Target, a helix-turn-helix transcriptional regulator from Eubacteriales: MENSLDVKISENIKREIEQSGKSKSEIAKAIGVSKPTVSQYVSGRIQPSLSTLSKLCNFLNISADEILEIQP

Starting binder: SEIERAAEEIAEIVRKKMEEKGKLDEKKEEEVREAAKRYLRVFKRKLAQGKKSKDELAKEIGENIVHYAKSIVGFELPEEVYRKVVEILRRQ

Predicted starting complex, target first:
Amino acid sequence: MENSLDVKISENIKREIEQSGKSKSEIAKAIGVSKPTVSQYVSGRIQPSLSTLSKLCNFLNISADEILEIQP
Amino acid sequence: SEIERAAEEIAEIVRKKMEEKGKLDEKKEEEVREAAKRYLRVFKRKLAQGKKSKDELAKEIGENIVHYAKSIVGFELPEEVYRKVVEILRRQ
């Protein structure tokens, strides 16, 4: 059951943050959240709101489609 | 297409570095090509938005591509790779 879209989205967020080369501090500042909140996104404990996701994707130069598993 | 041609050029640069290191891996080359295509689509979208110059975007997105490629191939890519990638983006 936990194979679900939520799991895939969380794994995509983790991958994109870790592969960006940006520190958690840099990301937190860019998207307007605390550094512990960024750590929770990476661990998958919580997911960003839609507005926060938009800021994250803009900062990392990725499409939200890649995070959300939306087919082109 | 233009994006596919540019992504192929980027993947070939990285392929040559894998070959020089004795670590040629066609699956990793394909992963680099696909990542480059995704970044090229973002590059063109942001260029059309007009908020950053082509040169600024080429440097920023070129850095993204090279860093992502490094994570795929597992070794450092020399500065010349970055410069070639930025030049490819500047031609778009």

All structures and outcomes here are computed predictions, and none has been tested experimentally.

## Variant 1

What does Arg38Asn, in the binder's second helix, do to the starting sequence?

Prediction: It destabilizes the complex. Neither sequence docks reliably, so the comparison is uncertain and no contacts explain it. The starting binder remains the parent sequence.

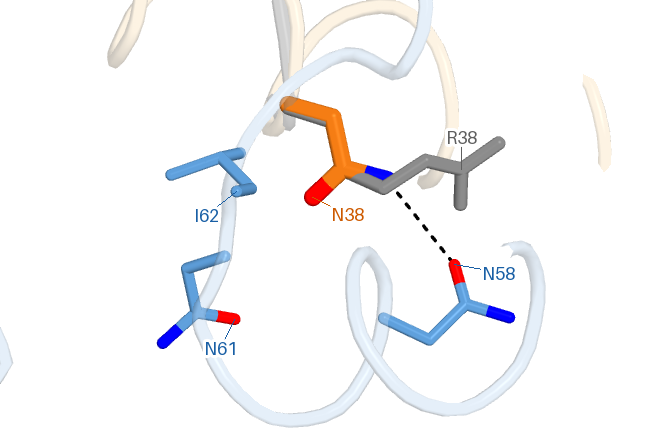
Arg38Asn near target Asn58, Asn61 and Ile62, with the old binder overlaid on the new pose, the old side chain gray, the new one orange and target residues blue. Only one of the repeated predictions is pictured each time, with dashes for its possible hydrogen bonds; only those that persist from model to model count as bonds in the text.

## Variant 2

What about Tyr39Arg, one position along?

Prediction: The complex is greatly stabilized. With Tyr39 there is no dependable binding mode. Arg39 forms a salt bridge with target Glu16, hydrogen-bonds to the backbone of target Leu60 and Asn61, and rests against Asn61. Its positive, donor-rich tip probably anchors the binder by linking a target helix to the nearby loop. This becomes the parent sequence.

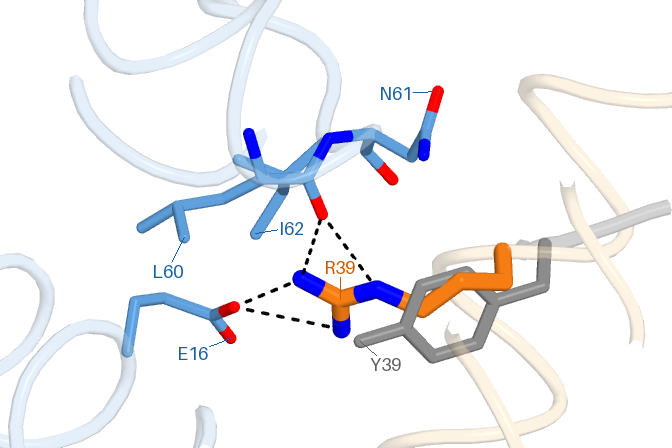
Tyr39Arg with target Glu16, Leu60, Asn61 and Ile62.

## Variant 3

How does Asn64Glu, in the binder's third helix, fare?

Prediction: It strongly destabilizes the complex and is dropped. Asn64 lies against target Asn61 and hydrogen-bonds to it, whereas Glu64 leaves the docking uncertain. A longer, charged side chain that cannot donate hydrogen bonds may fit poorly here.

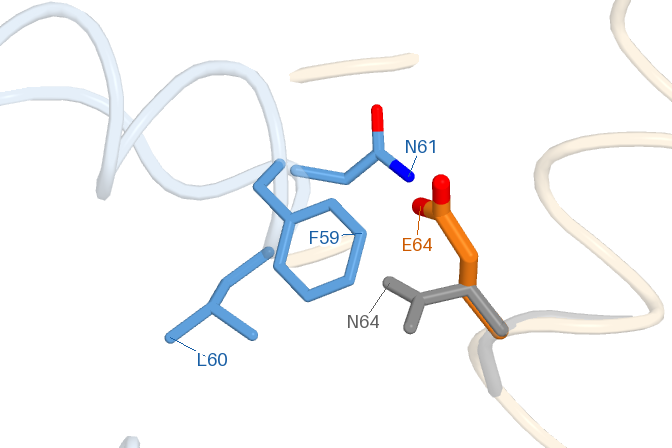
Asn64Glu overlaid on the parent's pose, beside target Phe59, Leu60 and Asn61.

## Variant 4

What follows from Ser71Asn, further along that helix?

Prediction: The complex is destabilized, so Ser71 stays. Serine hydrogen-bonds to the backbone of target Glu18 and Gln19 and touches Gln19. Asparagine instead bonds to the backbone of target Ser20 and touches Gly21, while binder Asn64 loses its bond to target Asn61. The larger side chain may nudge the helix out of position.

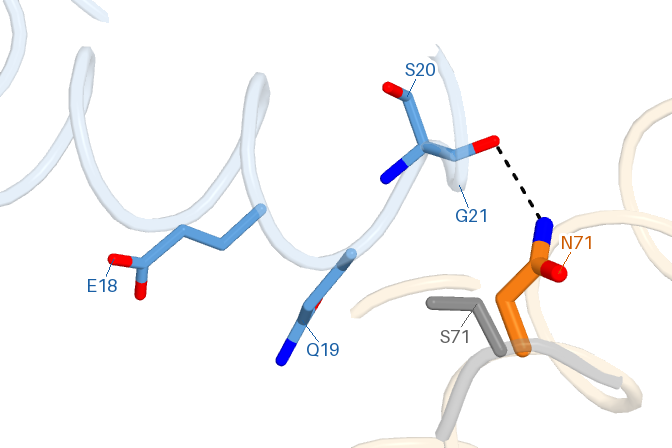
Ser71Asn with target Glu18, Gln19, Ser20 and Gly21.

## Variant 5

What is the effect of Arg45Lys in the second helix?

Prediction: This change stabilizes the complex. Arg45 only grazes Ser63 in the target's loop, but Lys45 hydrogen-bonds to it. The charge is unchanged, so the benefit probably comes from better placement of the smaller tip. Lys45 joins Arg39 in the parent sequence.

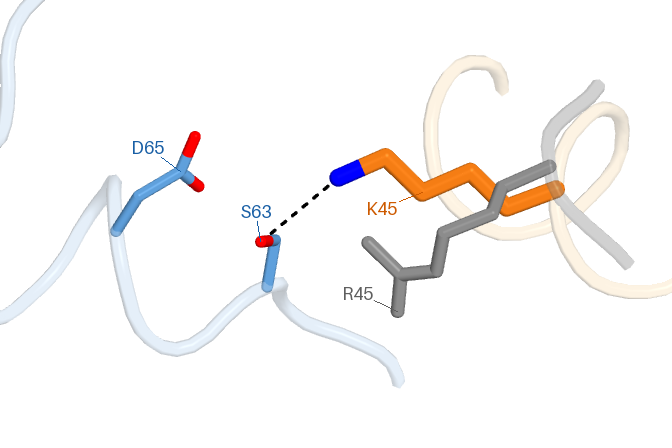
Arg45Lys with target Ser63 and Asp65.

## Variant 6

What happens with Arg39Ser?

Prediction: The complex is severely destabilized, and Arg39 is kept. Its salt bridge to target Glu16 and backbone bonds to Leu60 and Asn61 give way to an ill-defined binding mode. Serine and the original tyrosine both offer a hydroxyl but no positive charge, suggesting that polarity alone is insufficient.

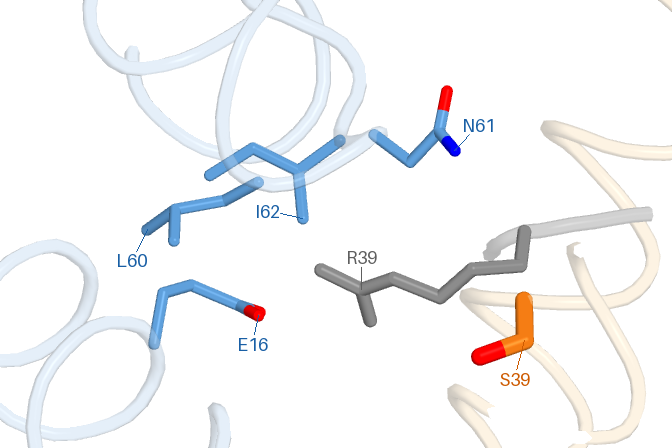
Arg39Ser with target Glu16, Leu60, Asn61 and Ile62.

## Variant 7

How does the complex respond to Val42Leu in the second helix?

Prediction: Stability is essentially unchanged, and the parent sequence stands. Leucine keeps valine's contacts with target Asn61 and Ile62 and also reaches Ser63. Other contacts shuffle: binder His67 gains a bond to the backbone of target Ser20, for example, while binder Ser71 loses one to the backbone of Glu18. Gains and losses appear to cancel.

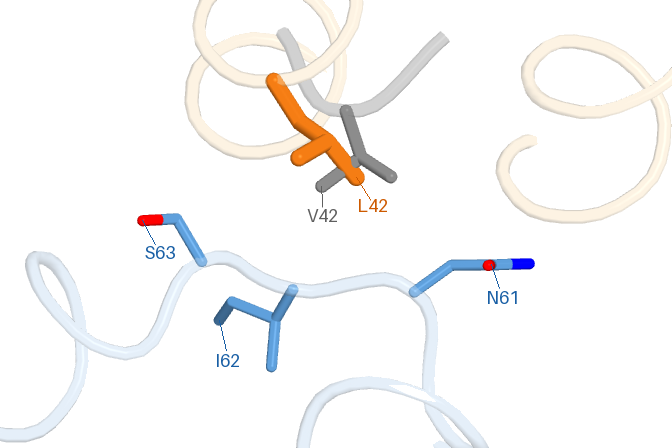
Val42Leu with target Asn61, Ile62 and Ser63.

## Variant 8

What does Arg38Tyr+Arg39Lys do?

Prediction: Together they sharply destabilize the complex and are discarded. In the parent sequence, both arginines form salt bridges with target Glu16. Arg38 also lies against target Ile62 and the like-charged Arg15, while Arg39 holds the backbone of Leu60 and Asn61. The variant has no reliable placement, and this comparison cannot divide the blame.

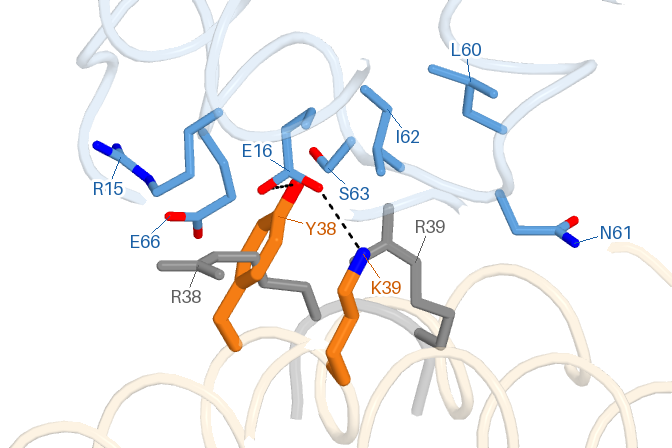
Arg38Tyr+Arg39Lys with target Arg15, Glu16, Leu60, Asn61, Ile62, Ser63 and Glu66.

## Variant 9

And Arg38Tyr alone?

Prediction: It too destabilizes the complex greatly, so Arg38 stays. Docking becomes uncertain even with Arg39 present. Tyrosine, like asparagine earlier, cannot form a salt bridge with target Glu16, which seems to matter more than any repulsion from target Arg15. This change could account for the previous result, leaving the effect of Lys39 unknown.

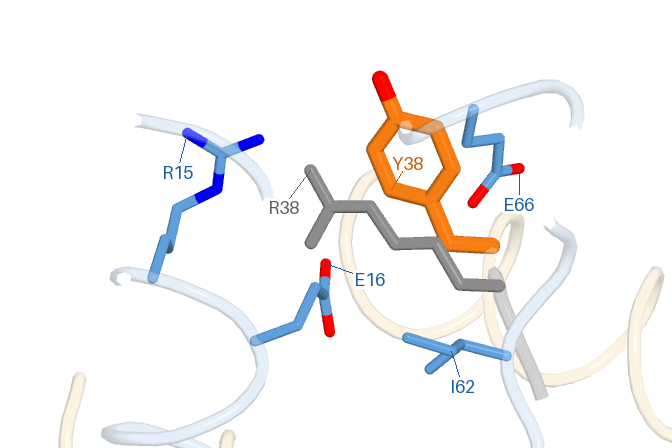
Arg38Tyr with target Arg15, Glu16, Ile62 and Glu66.

## Variant 10

What comes of Lys46Ser in the second helix?

Prediction: Stability barely moves, and the change is not adopted. Lys46 hydrogen-bonds to target Asn61, whereas Ser46 makes no lasting contact. Binder Asn64 also loses its bond to Asn61, so neither bond appears indispensable.

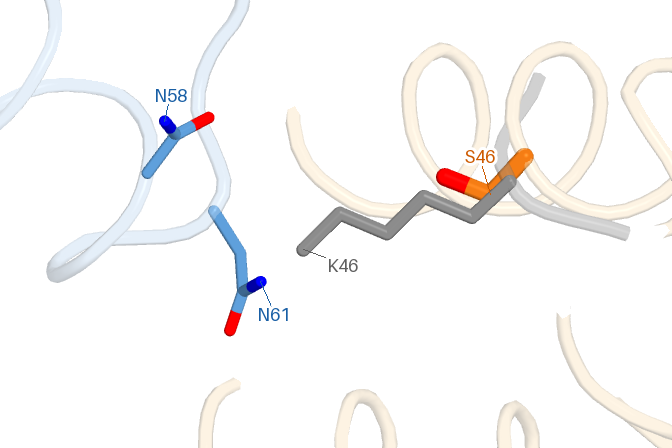
Lys46Ser with target Asn58 and Asn61.

## Variant 11

How does Tyr68Arg, in the third helix, affect the complex?

Prediction: A large destabilization results, and Tyr68 is retained. Tyrosine lies across target Glu16, Gln19 and Ser20, hydrogen-bonding to both the side chain and backbone of Glu16. With arginine, no convincing arrangement emerges. Although positive charge might seem to suit Glu16, this spot probably needs the rigid ring and its hydroxyl.

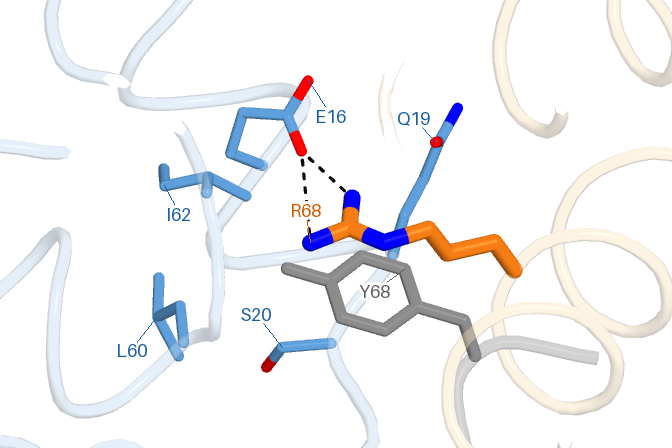
Tyr68Arg with target Glu16, Gln19, Ser20, Leu60 and Ile62.

## Variant 12

What about Glu79Asp in the binder's fourth helix?

Prediction: The complex is about as stable as before, and the parent sequence is unchanged. Neither residue makes sustained contact with the target, so shortening the side chain while keeping its charge plausibly matters little.

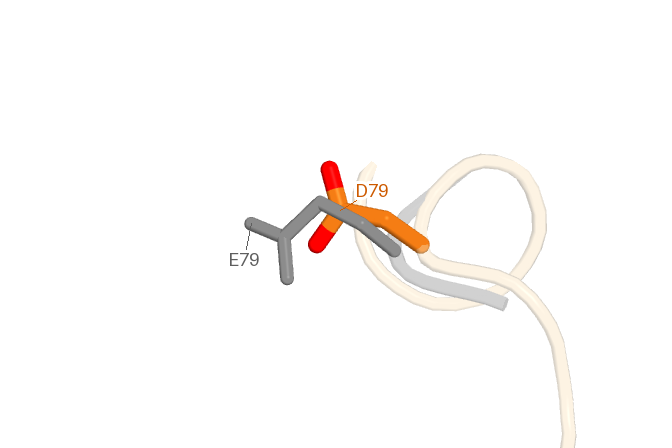
Glu79Asp, with no target residue near enough to draw.

## Variant 13

What does Val42Gln do?

Prediction: It destabilizes the complex and is set aside. Valine touches target Asn61 and Ile62, while glutamine shifts to Ile62 and Ser63. Binder Arg39 and Asn64 also lose their hydrogen bonds to Asn61. Since leucine kept contact with Asn61 and was tolerated, a hydrophobic surface here may help seat the target's loop.

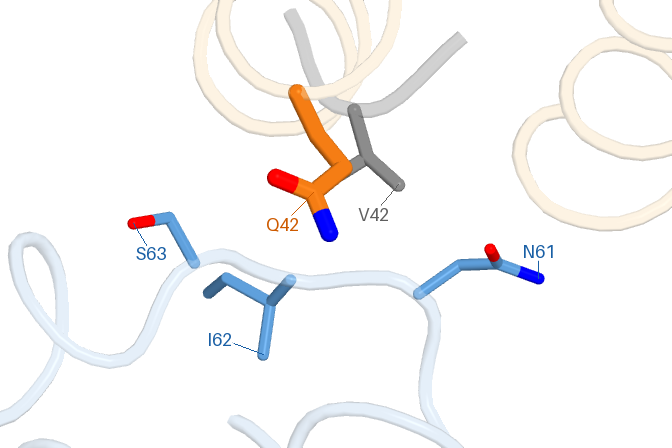
Val42Gln with target Asn61, Ile62 and Ser63.

## Variant 14

How does Asn64Leu fare?

Prediction: The complex is heavily destabilized, so Asn64 stays. Its contact and hydrogen bond with target Asn61 are replaced by uncertain docking. The failure of both leucine and glutamate suggests a need for a compact, neutral, polar side chain. That bond alone is an incomplete explanation, because the Lys46Ser variant lost it without penalty.

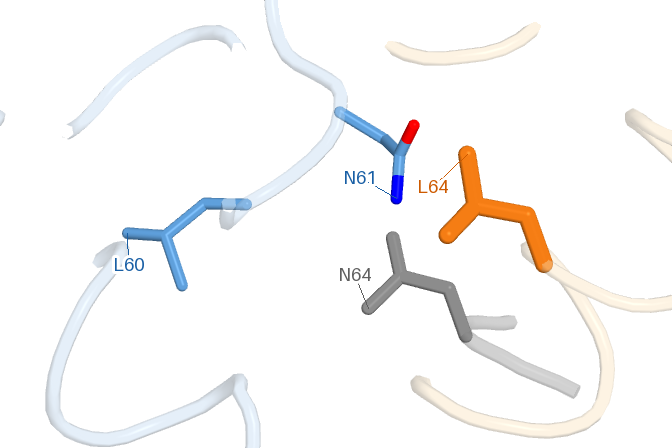
Asn64Leu with target Leu60 and Asn61.

## Variant 15

What follows from Ile72Gln in the third helix?

Prediction: It strongly destabilizes the complex and is not kept. Isoleucine presses against target Gln19, which glutamine scarcely reaches. Binder Arg38 gains a salt bridge with target Glu66, but binder Arg39 loses its backbone bonds to Leu60 and Asn61. Hydrophobic contact at this edge may keep the whole interface aligned.

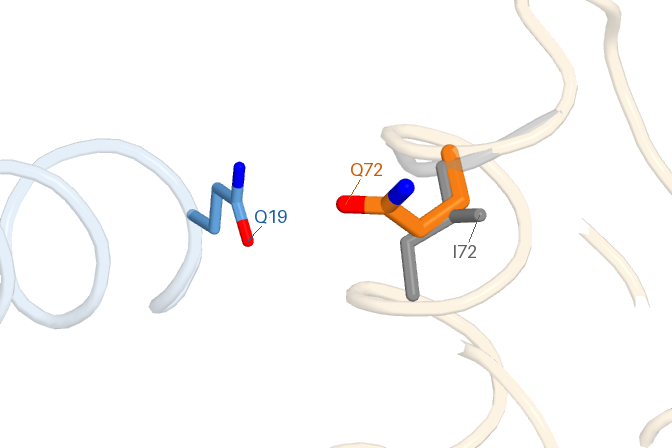
Ile72Gln beside target Gln19, with the old binder overlaid on the new pose.

## Variant 16

What is the effect of Val42Tyr+Glu60Gly, in the second and third helices respectively?

Prediction: The pair stabilizes the complex and is carried forward. Tyr42 keeps valine's contacts with target Asn61 and Ile62. Binder Glu60 has no persistent target contact, and Gly60 just brushes Asn61. Binder Asn64 gains a bond to the backbone of target Leu60 and binder Lys45 settles against Ser63, while binder Lys46 loses its bond to Asn61. The binder may fit the loop more closely, but neither change is tested alone, so neither can take the credit.

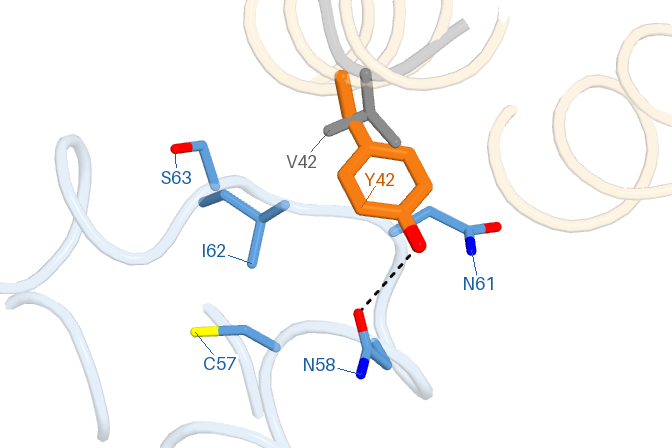
Val42Tyr with target Cys57, Asn58, Asn61, Ile62 and Ser63.

## What this target wants

The best design carries Tyr39Arg+Val42Tyr+Arg45Lys+Glu60Gly. Its interface is confidently modelled, and the complex is predicted to be far more stable than with the starting binder.

Final binder: SEIERAAEEIAEIVRKKMEEKGKLDEKKEEEVREAAKRRLRYFKKKLAQGKKSKDELAKGIGENIVHYAKSIVGFELPEEVYRKVVEILRRQ

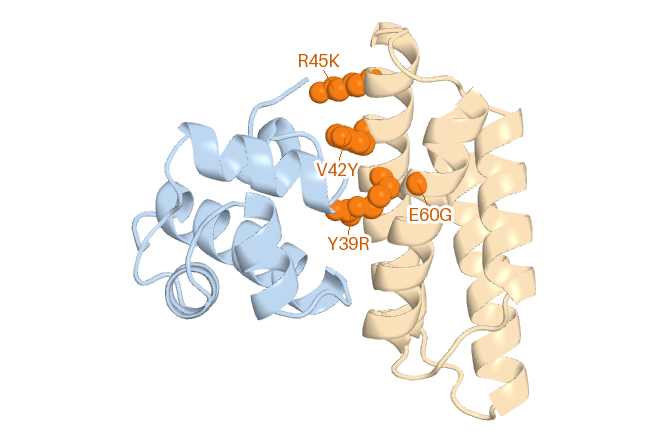
The whole final complex, with the target pale blue, the binder pale orange and side chains that differ from the start as orange spheres.

On the binder's second helix, the predictions favor arginine at positions 38 and 39, both pairing with target Glu16, with Arg39 also bonding to the backbone of Leu60 and Asn61. They favor a largely hydrophobic residue at 42 against target Asn61 and Ile62, and lysine at 45 beside Ser63. In the final model, Lys45 also pairs with target Asp65, and the untested binder Arg41 with Glu66.

On the third helix, they favor a small amide at 64 facing target Leu60 and Asn61, tyrosine at 68 across Glu16, Gln19 and Ser20, serine at 71 bonding to the backbone of Glu18 and Gln19, and hydrophobic isoleucine at 72 against Gln19. Binder Gly60 is supported only in combination with Tyr42, while positions 46 and 79 tolerate the changes tried.

The predictions argue against removing the charge at binder positions 38 or 39, placing glutamine at 42 or 72, using glutamate or leucine at 64, enlarging Ser71, or trading the ring of Tyr68 for a positive charge.